User: The target is thiamine biosynthesis protein ThiS: MSNQINLQVNGETRNCLSPITLPKLLQQLGFNPRLVAVEYNGEILHNQFWTETQIKNGDRLEVVTIVGGG

The starting nanobody, numbered sequentially: QVQLQESGGGLVQAGGSLRVSCAASGRSIRTLIMAWFRQAPGKEREFLAAMDLEGETDYGDSVRGRFTISRDYAKNSVDLQLDGLRPEDTAVYYCAALDLGRPSASVSELLYWGQGTQVTVSS

The two are predicted to dock like this:
Amino acid sequence: MSNQINLQVNGETRNCLSPITLPKLLQQLGFNPRLVAVEYNGEILHNQFWTETQIKNGDRLEVVTIVGGG
Amino acid sequence: QVQLQESGGGLVQAGGSLRVSCAASGRSIRTLIMAWFRQAPGKEREFLAAMDLEGETDYGDSVRGRFTISRDYAKNSVDLQLDGLRPEDTAVYYCAALDLGRPSASVSELLYWGQGTQVTVSS
């Protein structure tokens, strides 16, 4: 069953429907998943772990995209 | 820790070509997402091209079709071929890298910049 959850992304509240994989979430947020680094709840999350990571309500993401230069 | 050094800038006439190169040391370019930017005086830094870990490329709209990003594994560099140059292309060209393999407590510490190389296009 899909539920709306709220996340902090780069200090801003964003929402999505759970369950969702991290690459799909990144695309929905307007990022190119091929060109970013992600810090998930205070730890850098390497892309080999992205599809296995369950995104939960209240999660915090810090995303750096090389396209924006920071 | 990665260090980036751009080279290949210079003075060129409109319609001409240059190749700028970004040599990386400390890390293989195979483990880096790399990109090229430029900044002209009084303007914001502009994204030009990027290459992901798998070698797939992305280009900014203003330079699509004129600029080509490529990798040179022997030199451990990412190059940008600048064709059809115009006076509006005059800028400092910067290389950036995102090092996903660096152990760090903050994702912002994974981004590195070169010092830039000047490209000047005369009319």
């Amino acid at each position: 069953m899909s539920n709306q959850i709220n996340l902090q992304v780069n200090g801003e509240t964003r929402n999505c429907l759970s369950p969702i994989t991290l690459p799909k979430l990144l695309q929905q947020l307007g990022f190119n998943p091929r060109l970013v680094a992600v810090e998930y709840n205070g730890e850098i999350l390497h892309n080999q772990f992205w599809t296995e990571t369950q995104i939960k309500n209240g999660d915090r993401l810090e995303v750096v995209t090389i396209v924006g230069g920071g | 820790q990665v260090q980036l050094q751009e080279s290949g800038g210079g003075l060129v006439q409109a319609g001409g070509s240059l190749r700028v190169s970004c040599a990386a040391s400390g890390r293989s370019i195979r483990t880096l997402i790399m990109a090229w930017f430029r900044q002209a005086p009084g303007k914001e830094r502009e994204f030009l091209a990027a290459m992901d870990l798998e070698g797939e490329t992305d280009y900014g709209d203003s330079v699509r079709g004129r600029f080509t990003i490529s990798r040179d594994y022997a030199k451990n560099s990412v190059d940008l071929q600048l064709d059809g140059l115009r006076p509006e292309d005059t800028a400092v060209y910067y290389c950036a890298a995102l090092d996903l393999g660096r152990p760090s407590a903050s994702v912002s510490e994974l981004l590195y910049w070169g010092q830039g190389t000047q490209v000047t296009v005369s009319s």

Expert: Every structure and binding effect here is a computational prediction rather than a measurement.

User: The binder's I33, in CDR1, rests against target L35 and I66. Is I33->V likely to make the binder stickier?

Expert: No, likely less sticky. Valine reaches both residues, but being a carbon shorter, it may fill the hydrophobic space less well.

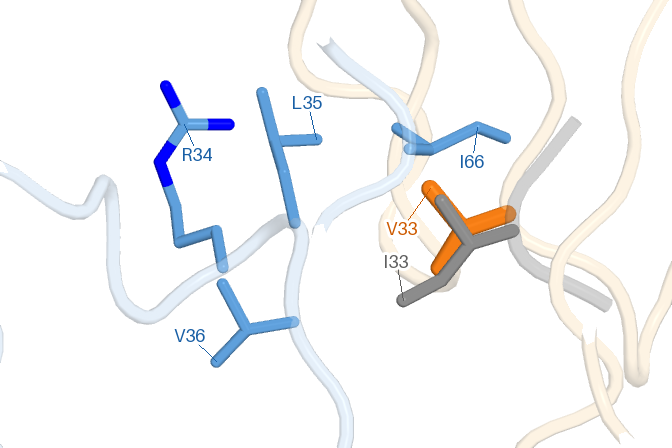
I33->V near target L35 and I66, with the old side chain gray, the new one orange and target residues blue. Throughout, dashed lines are the polar contacts of just the one model drawn; only those that persist from model to model count as bonds in the text.

User: In CDR3, L110 lies against target I44. What's L110->F likely to do to binding?

Expert: Likely diminish it sharply. No reliable bound arrangement emerges, perhaps because a rigid ring fits poorly where leucine sits.

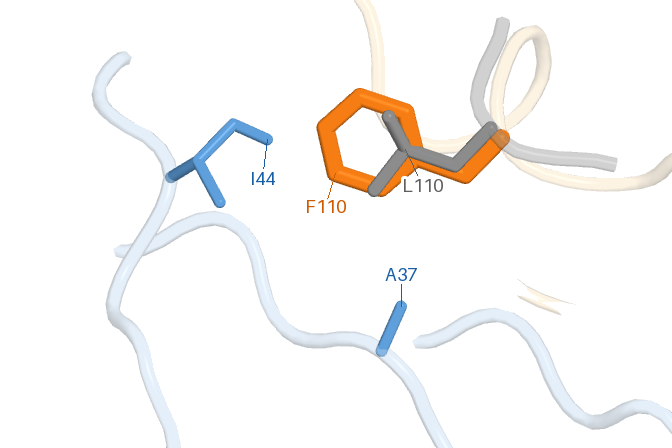
L110->F near target A37 and I44.

User: Would I33->L, A96->I and L110->I together be a step backward? CDR3's A96 touches target I66, while the other two meet target L35, I66 and I44.

Expert: Yes, predicted binding worsens greatly, and the complex becomes uncertain. All three stay hydrophobic, so shape may be the problem, but no single swap can be blamed.

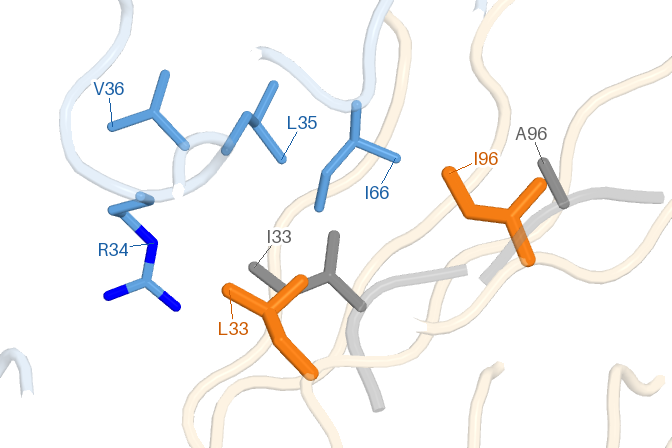
I33->L and A96->I near target L35 and I66.

User: CDR2's A50 touches target L35, A96 touches target I66, and CDR3's L98 covers target V36 and A37. With A50->I, A96->W and L98->F, does the binder become less sticky?

Expert: Yes, it is predicted to be far less sticky, with no dependable placement on the target. Enlarging all three at once may crowd the interface.

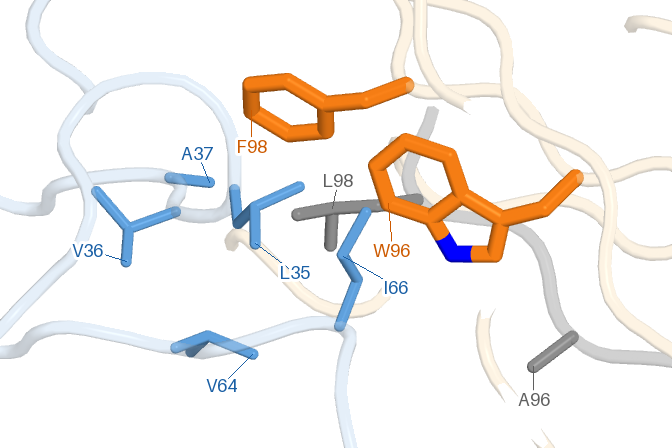
L98->F and A96->W near target V36, A37 and I66.

User: In CDR3, L100 touches target A37 and makes a backbone hydrogen bond to H46. V107 sits on target A37, V38, E39, E62 and V64, with a backbone bond to E39. L111 grazes target I66, G69 and G70. Are L100->P, V107->I and L111->F likely to make the binder stickier?

Expert: No, likely less sticky. I107 additionally reaches target I44 and V63, and F111 presses closer to its neighbors, but the E39 hydrogen bond and position 100's contact with A37 disappear. Those losses may outweigh the extra packing.

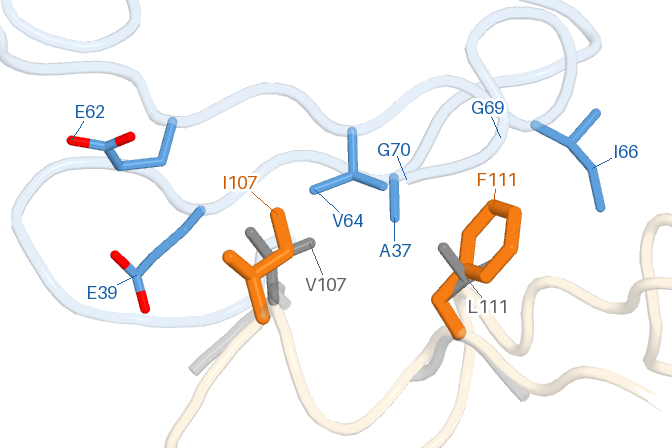
V107->I and L111->F near target E39, V64, I66 and G69.

User: What's L100->Y alone likely to do, at that site beside target A37 and H46?

Expert: Likely diminish binding. Tyrosine touches both but loses the backbone bond to H46, and the binder's F37 and W113 slip off target G69. The ring may shift how the nanobody sits.

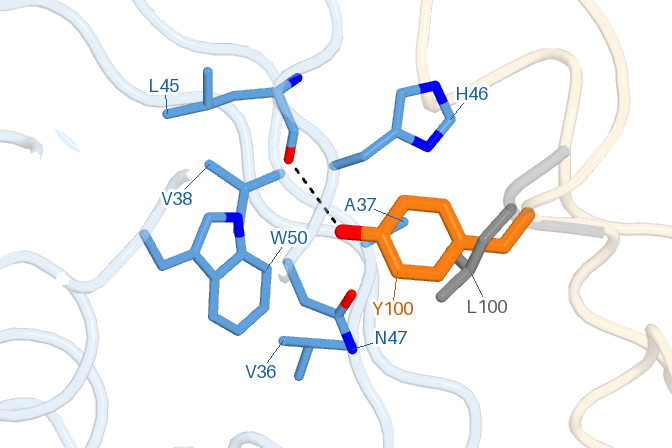
L100->Y near target A37 and H46.

User: Would V107->Y, where valine nestles on the target strands around E39 and V64, be a step backward?

Expert: Yes, predicted binding worsens greatly, with no convincing complex. Tyrosine is probably too large for this spot.

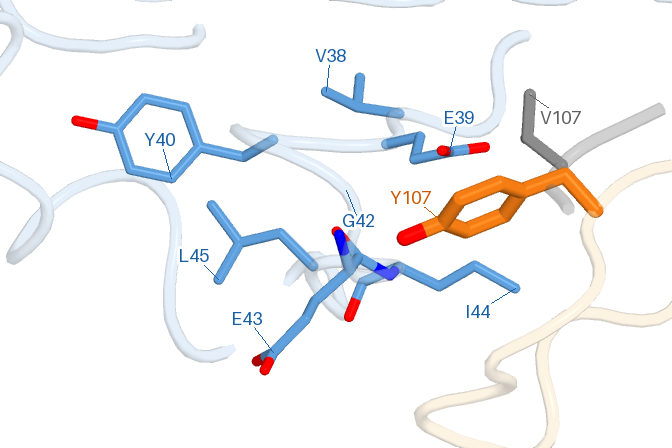
V107->Y laid onto the earlier design's pose, near target V38, E39 and I44.

User: With V107->F at the same site, does the binder become less sticky?

Expert: Yes, far less sticky in the prediction, again without a trustworthy placement. Omitting the hydroxyl doesn't help, which points to the ring's bulk.

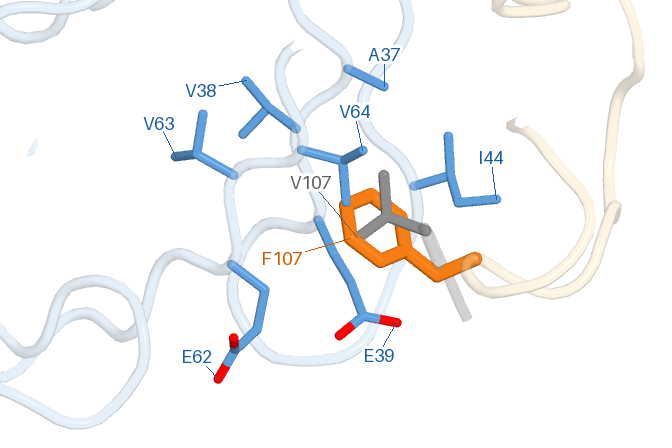
V107->F near target A37, E39 and V64.

User: CDR2's D58 forms a salt bridge with target R34 and touches L35. Is D58->Y likely to make the binder stickier?

Expert: Yes, likely stickier, and this mutant becomes the incumbent. Tyrosine hydrogen-bonds to R34 and lies against L35, although the binder's A50 and A96 loosen their contacts. A ring with a polar tip plausibly suits neighboring arginine and leucine better than a short acid does.

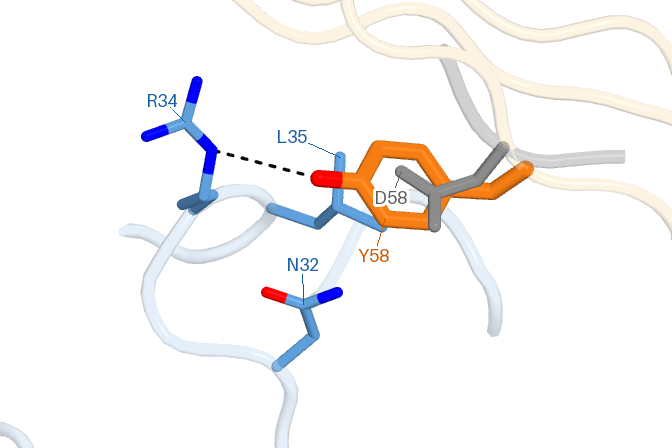
D58->Y near target N32, R34 and L35.

User: Nearby, the binder's E54 only brushes target R34. What's E54->D likely to do to binding?

Expert: Likely nothing, so the incumbent stays. Aspartate gains a salt bridge to R34, but the binder's D52 already supplies one, so another may add little.

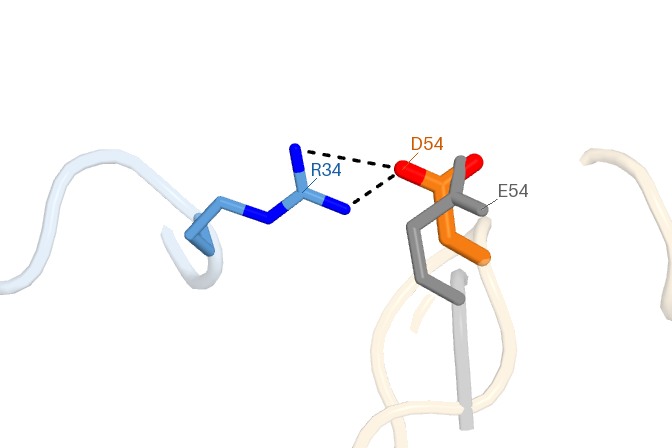
E54->D near target R34.

User: Would D52->S, removing that salt bridge to target R34, be a step backward?

Expert: No, the prediction is more like standing still, and the swap is not kept. Serine still touches R34, and the binder's E56 takes up the salt bridge, apparently compensating.

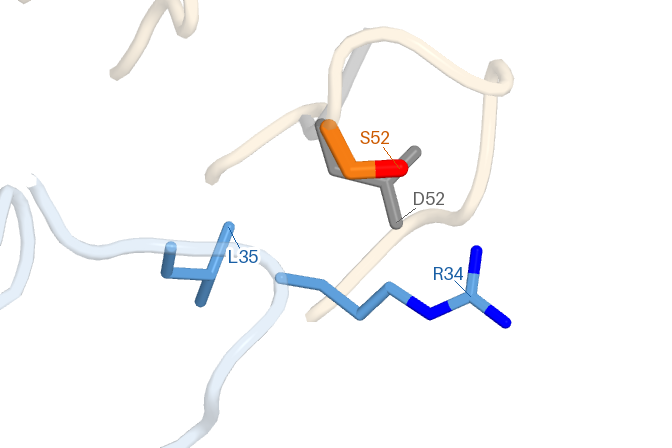
D52->S near target R34 and L35.

User: The incumbent's A96 now only skims target I66. With A96->R, does the binder become less sticky?

Expert: No, it is predicted to become stickier, making this the new incumbent. Arginine lies against I66 and hydrogen-bonds to the backbone of target I66 and G68. The binder's L98 and L111 gain hydrophobic contacts, though contacts with the target's glycines loosen elsewhere. Arginine's long stem and polar tip probably suit this exposed tail, where backbone oxygens are within reach.

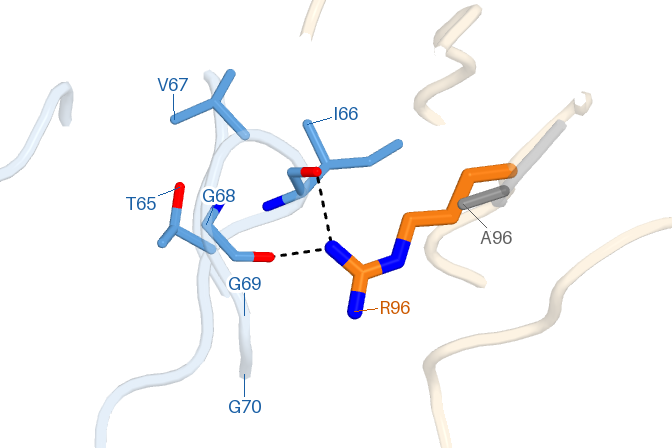
A96->R near target I66, V67 and G68.

User: In this incumbent, E54 forms a salt bridge with target R34. Is E54->D likely to make it stickier here?

Expert: No, likely unchanged, and E54 stays. Aspartate keeps the bridge and adds closer contact, so either acid seems adequate.

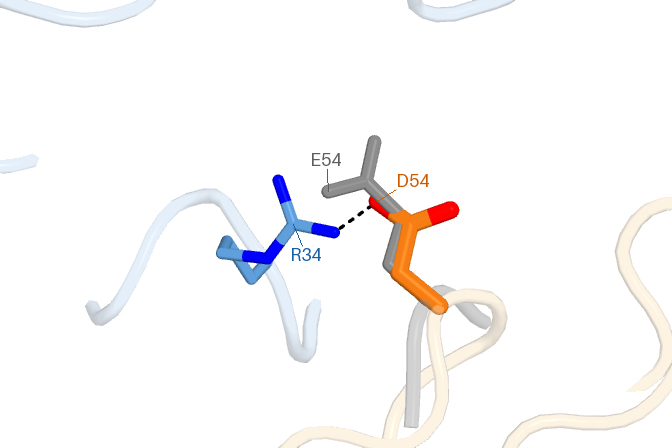
E54->D beside target R34.

User: CDR3's S106 lightly touches target E39 and I44. What's S106->V likely to do to binding?

Expert: Likely nothing, so it is set aside. Valine remains just as peripheral and offers E39 no complementary charge, while the binder's V107 loses touch with I44.

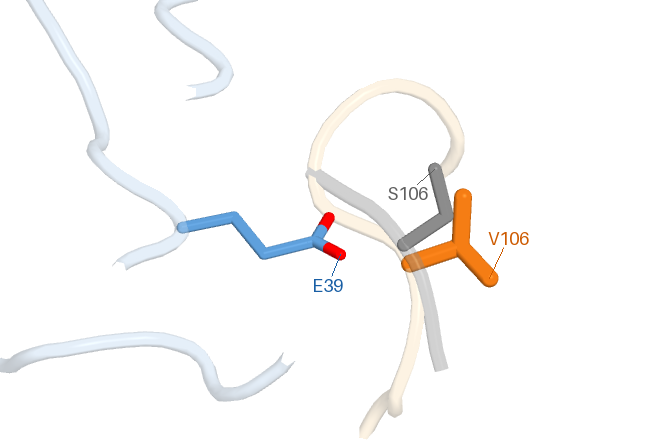
S106->V near target E39.

User: In the same loop, P103 has no lasting target contact, A105 grazes target E39, and S106 grazes E39 and I44. Would P103->S, A105->G and S106->R be a step backward?

Expert: No, a predicted step forward, and all three join the incumbent. S103 meets target H46, G105 stays at the margin, and R106 forms a salt bridge with target E39. Charge pairing is a plausible reason, but a more flexible loop could also help, and their contributions can't be separated.

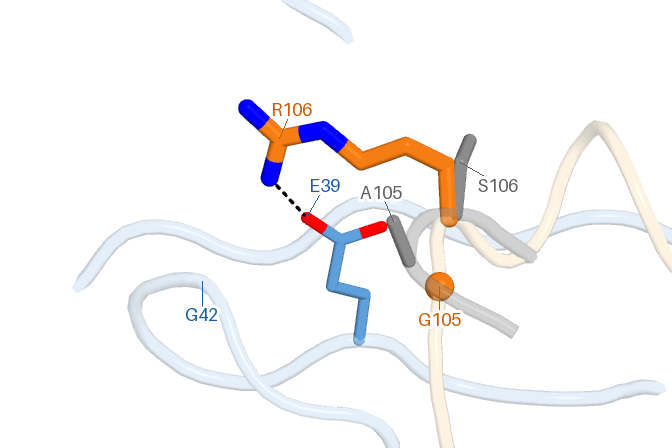
S106->R and A105->G near target E39 and G42.

User: The binder's I33 still rests on target L35 and I66. With I33->L alone, does the binder become less sticky?

Expert: No, it is predicted to be equally sticky, so I33 stays. Leucine keeps both contacts with the same bulk. That casts suspicion on A96->I or L110->I in the earlier triple mutant, although the background differs.

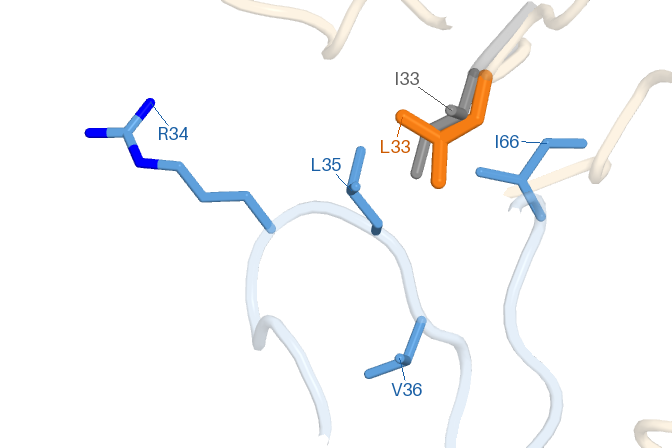
I33->L near target L35 and I66.

User: Which design is best overall, and what does this target want?

Expert: The best carries D58->Y, A96->R, P103->S, A105->G and S106->R. It is predicted to bind far better than the start, with a confidently modelled interface: QVQLQESGGGLVQAGGSLRVSCAASGRSIRTLIMAWFRQAPGKEREFLAAMDLEGETYYGDSVRGRFTISRDYAKNSVDLQLDGLRPEDTAVYYCRALDLGRSSGRVSELLYWGQGTQVTVSS

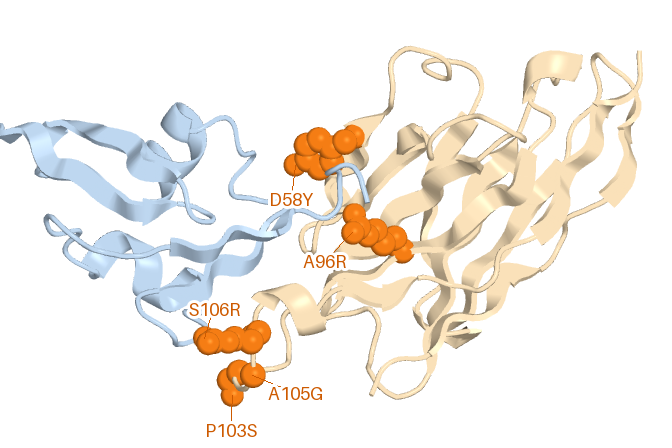
The final complex, with the target pale blue, the binder pale orange and changed side chains as orange spheres.

The predictions favor a snug hydrophobic center. Binder position 33 suits isoleucine or leucine against target L35 and I66. Leucines at 98, 100, 110 and 111 cover target V36, A37, I44, V64 and I66, while framework F37 and F47 hold target V67. Position 107 favors compact valine, with its backbone bonded to target E39.

Around that center, they favor side chains that combine packing with polar bonds: tyrosine at 58 by target R34 and L35, arginine at 96 along the target's tail, and arginine at 106 facing target E39, this last supported only alongside S103 and G105. Acids in CDR2 complement target R34, but rearranging them brings no predicted gain.

The predictions disfavor shrinking position 33 to valine, enlarging several central residues at once, tyrosine at 100 and, most strongly, aromatic rings at 107 or phenylalanine at 110.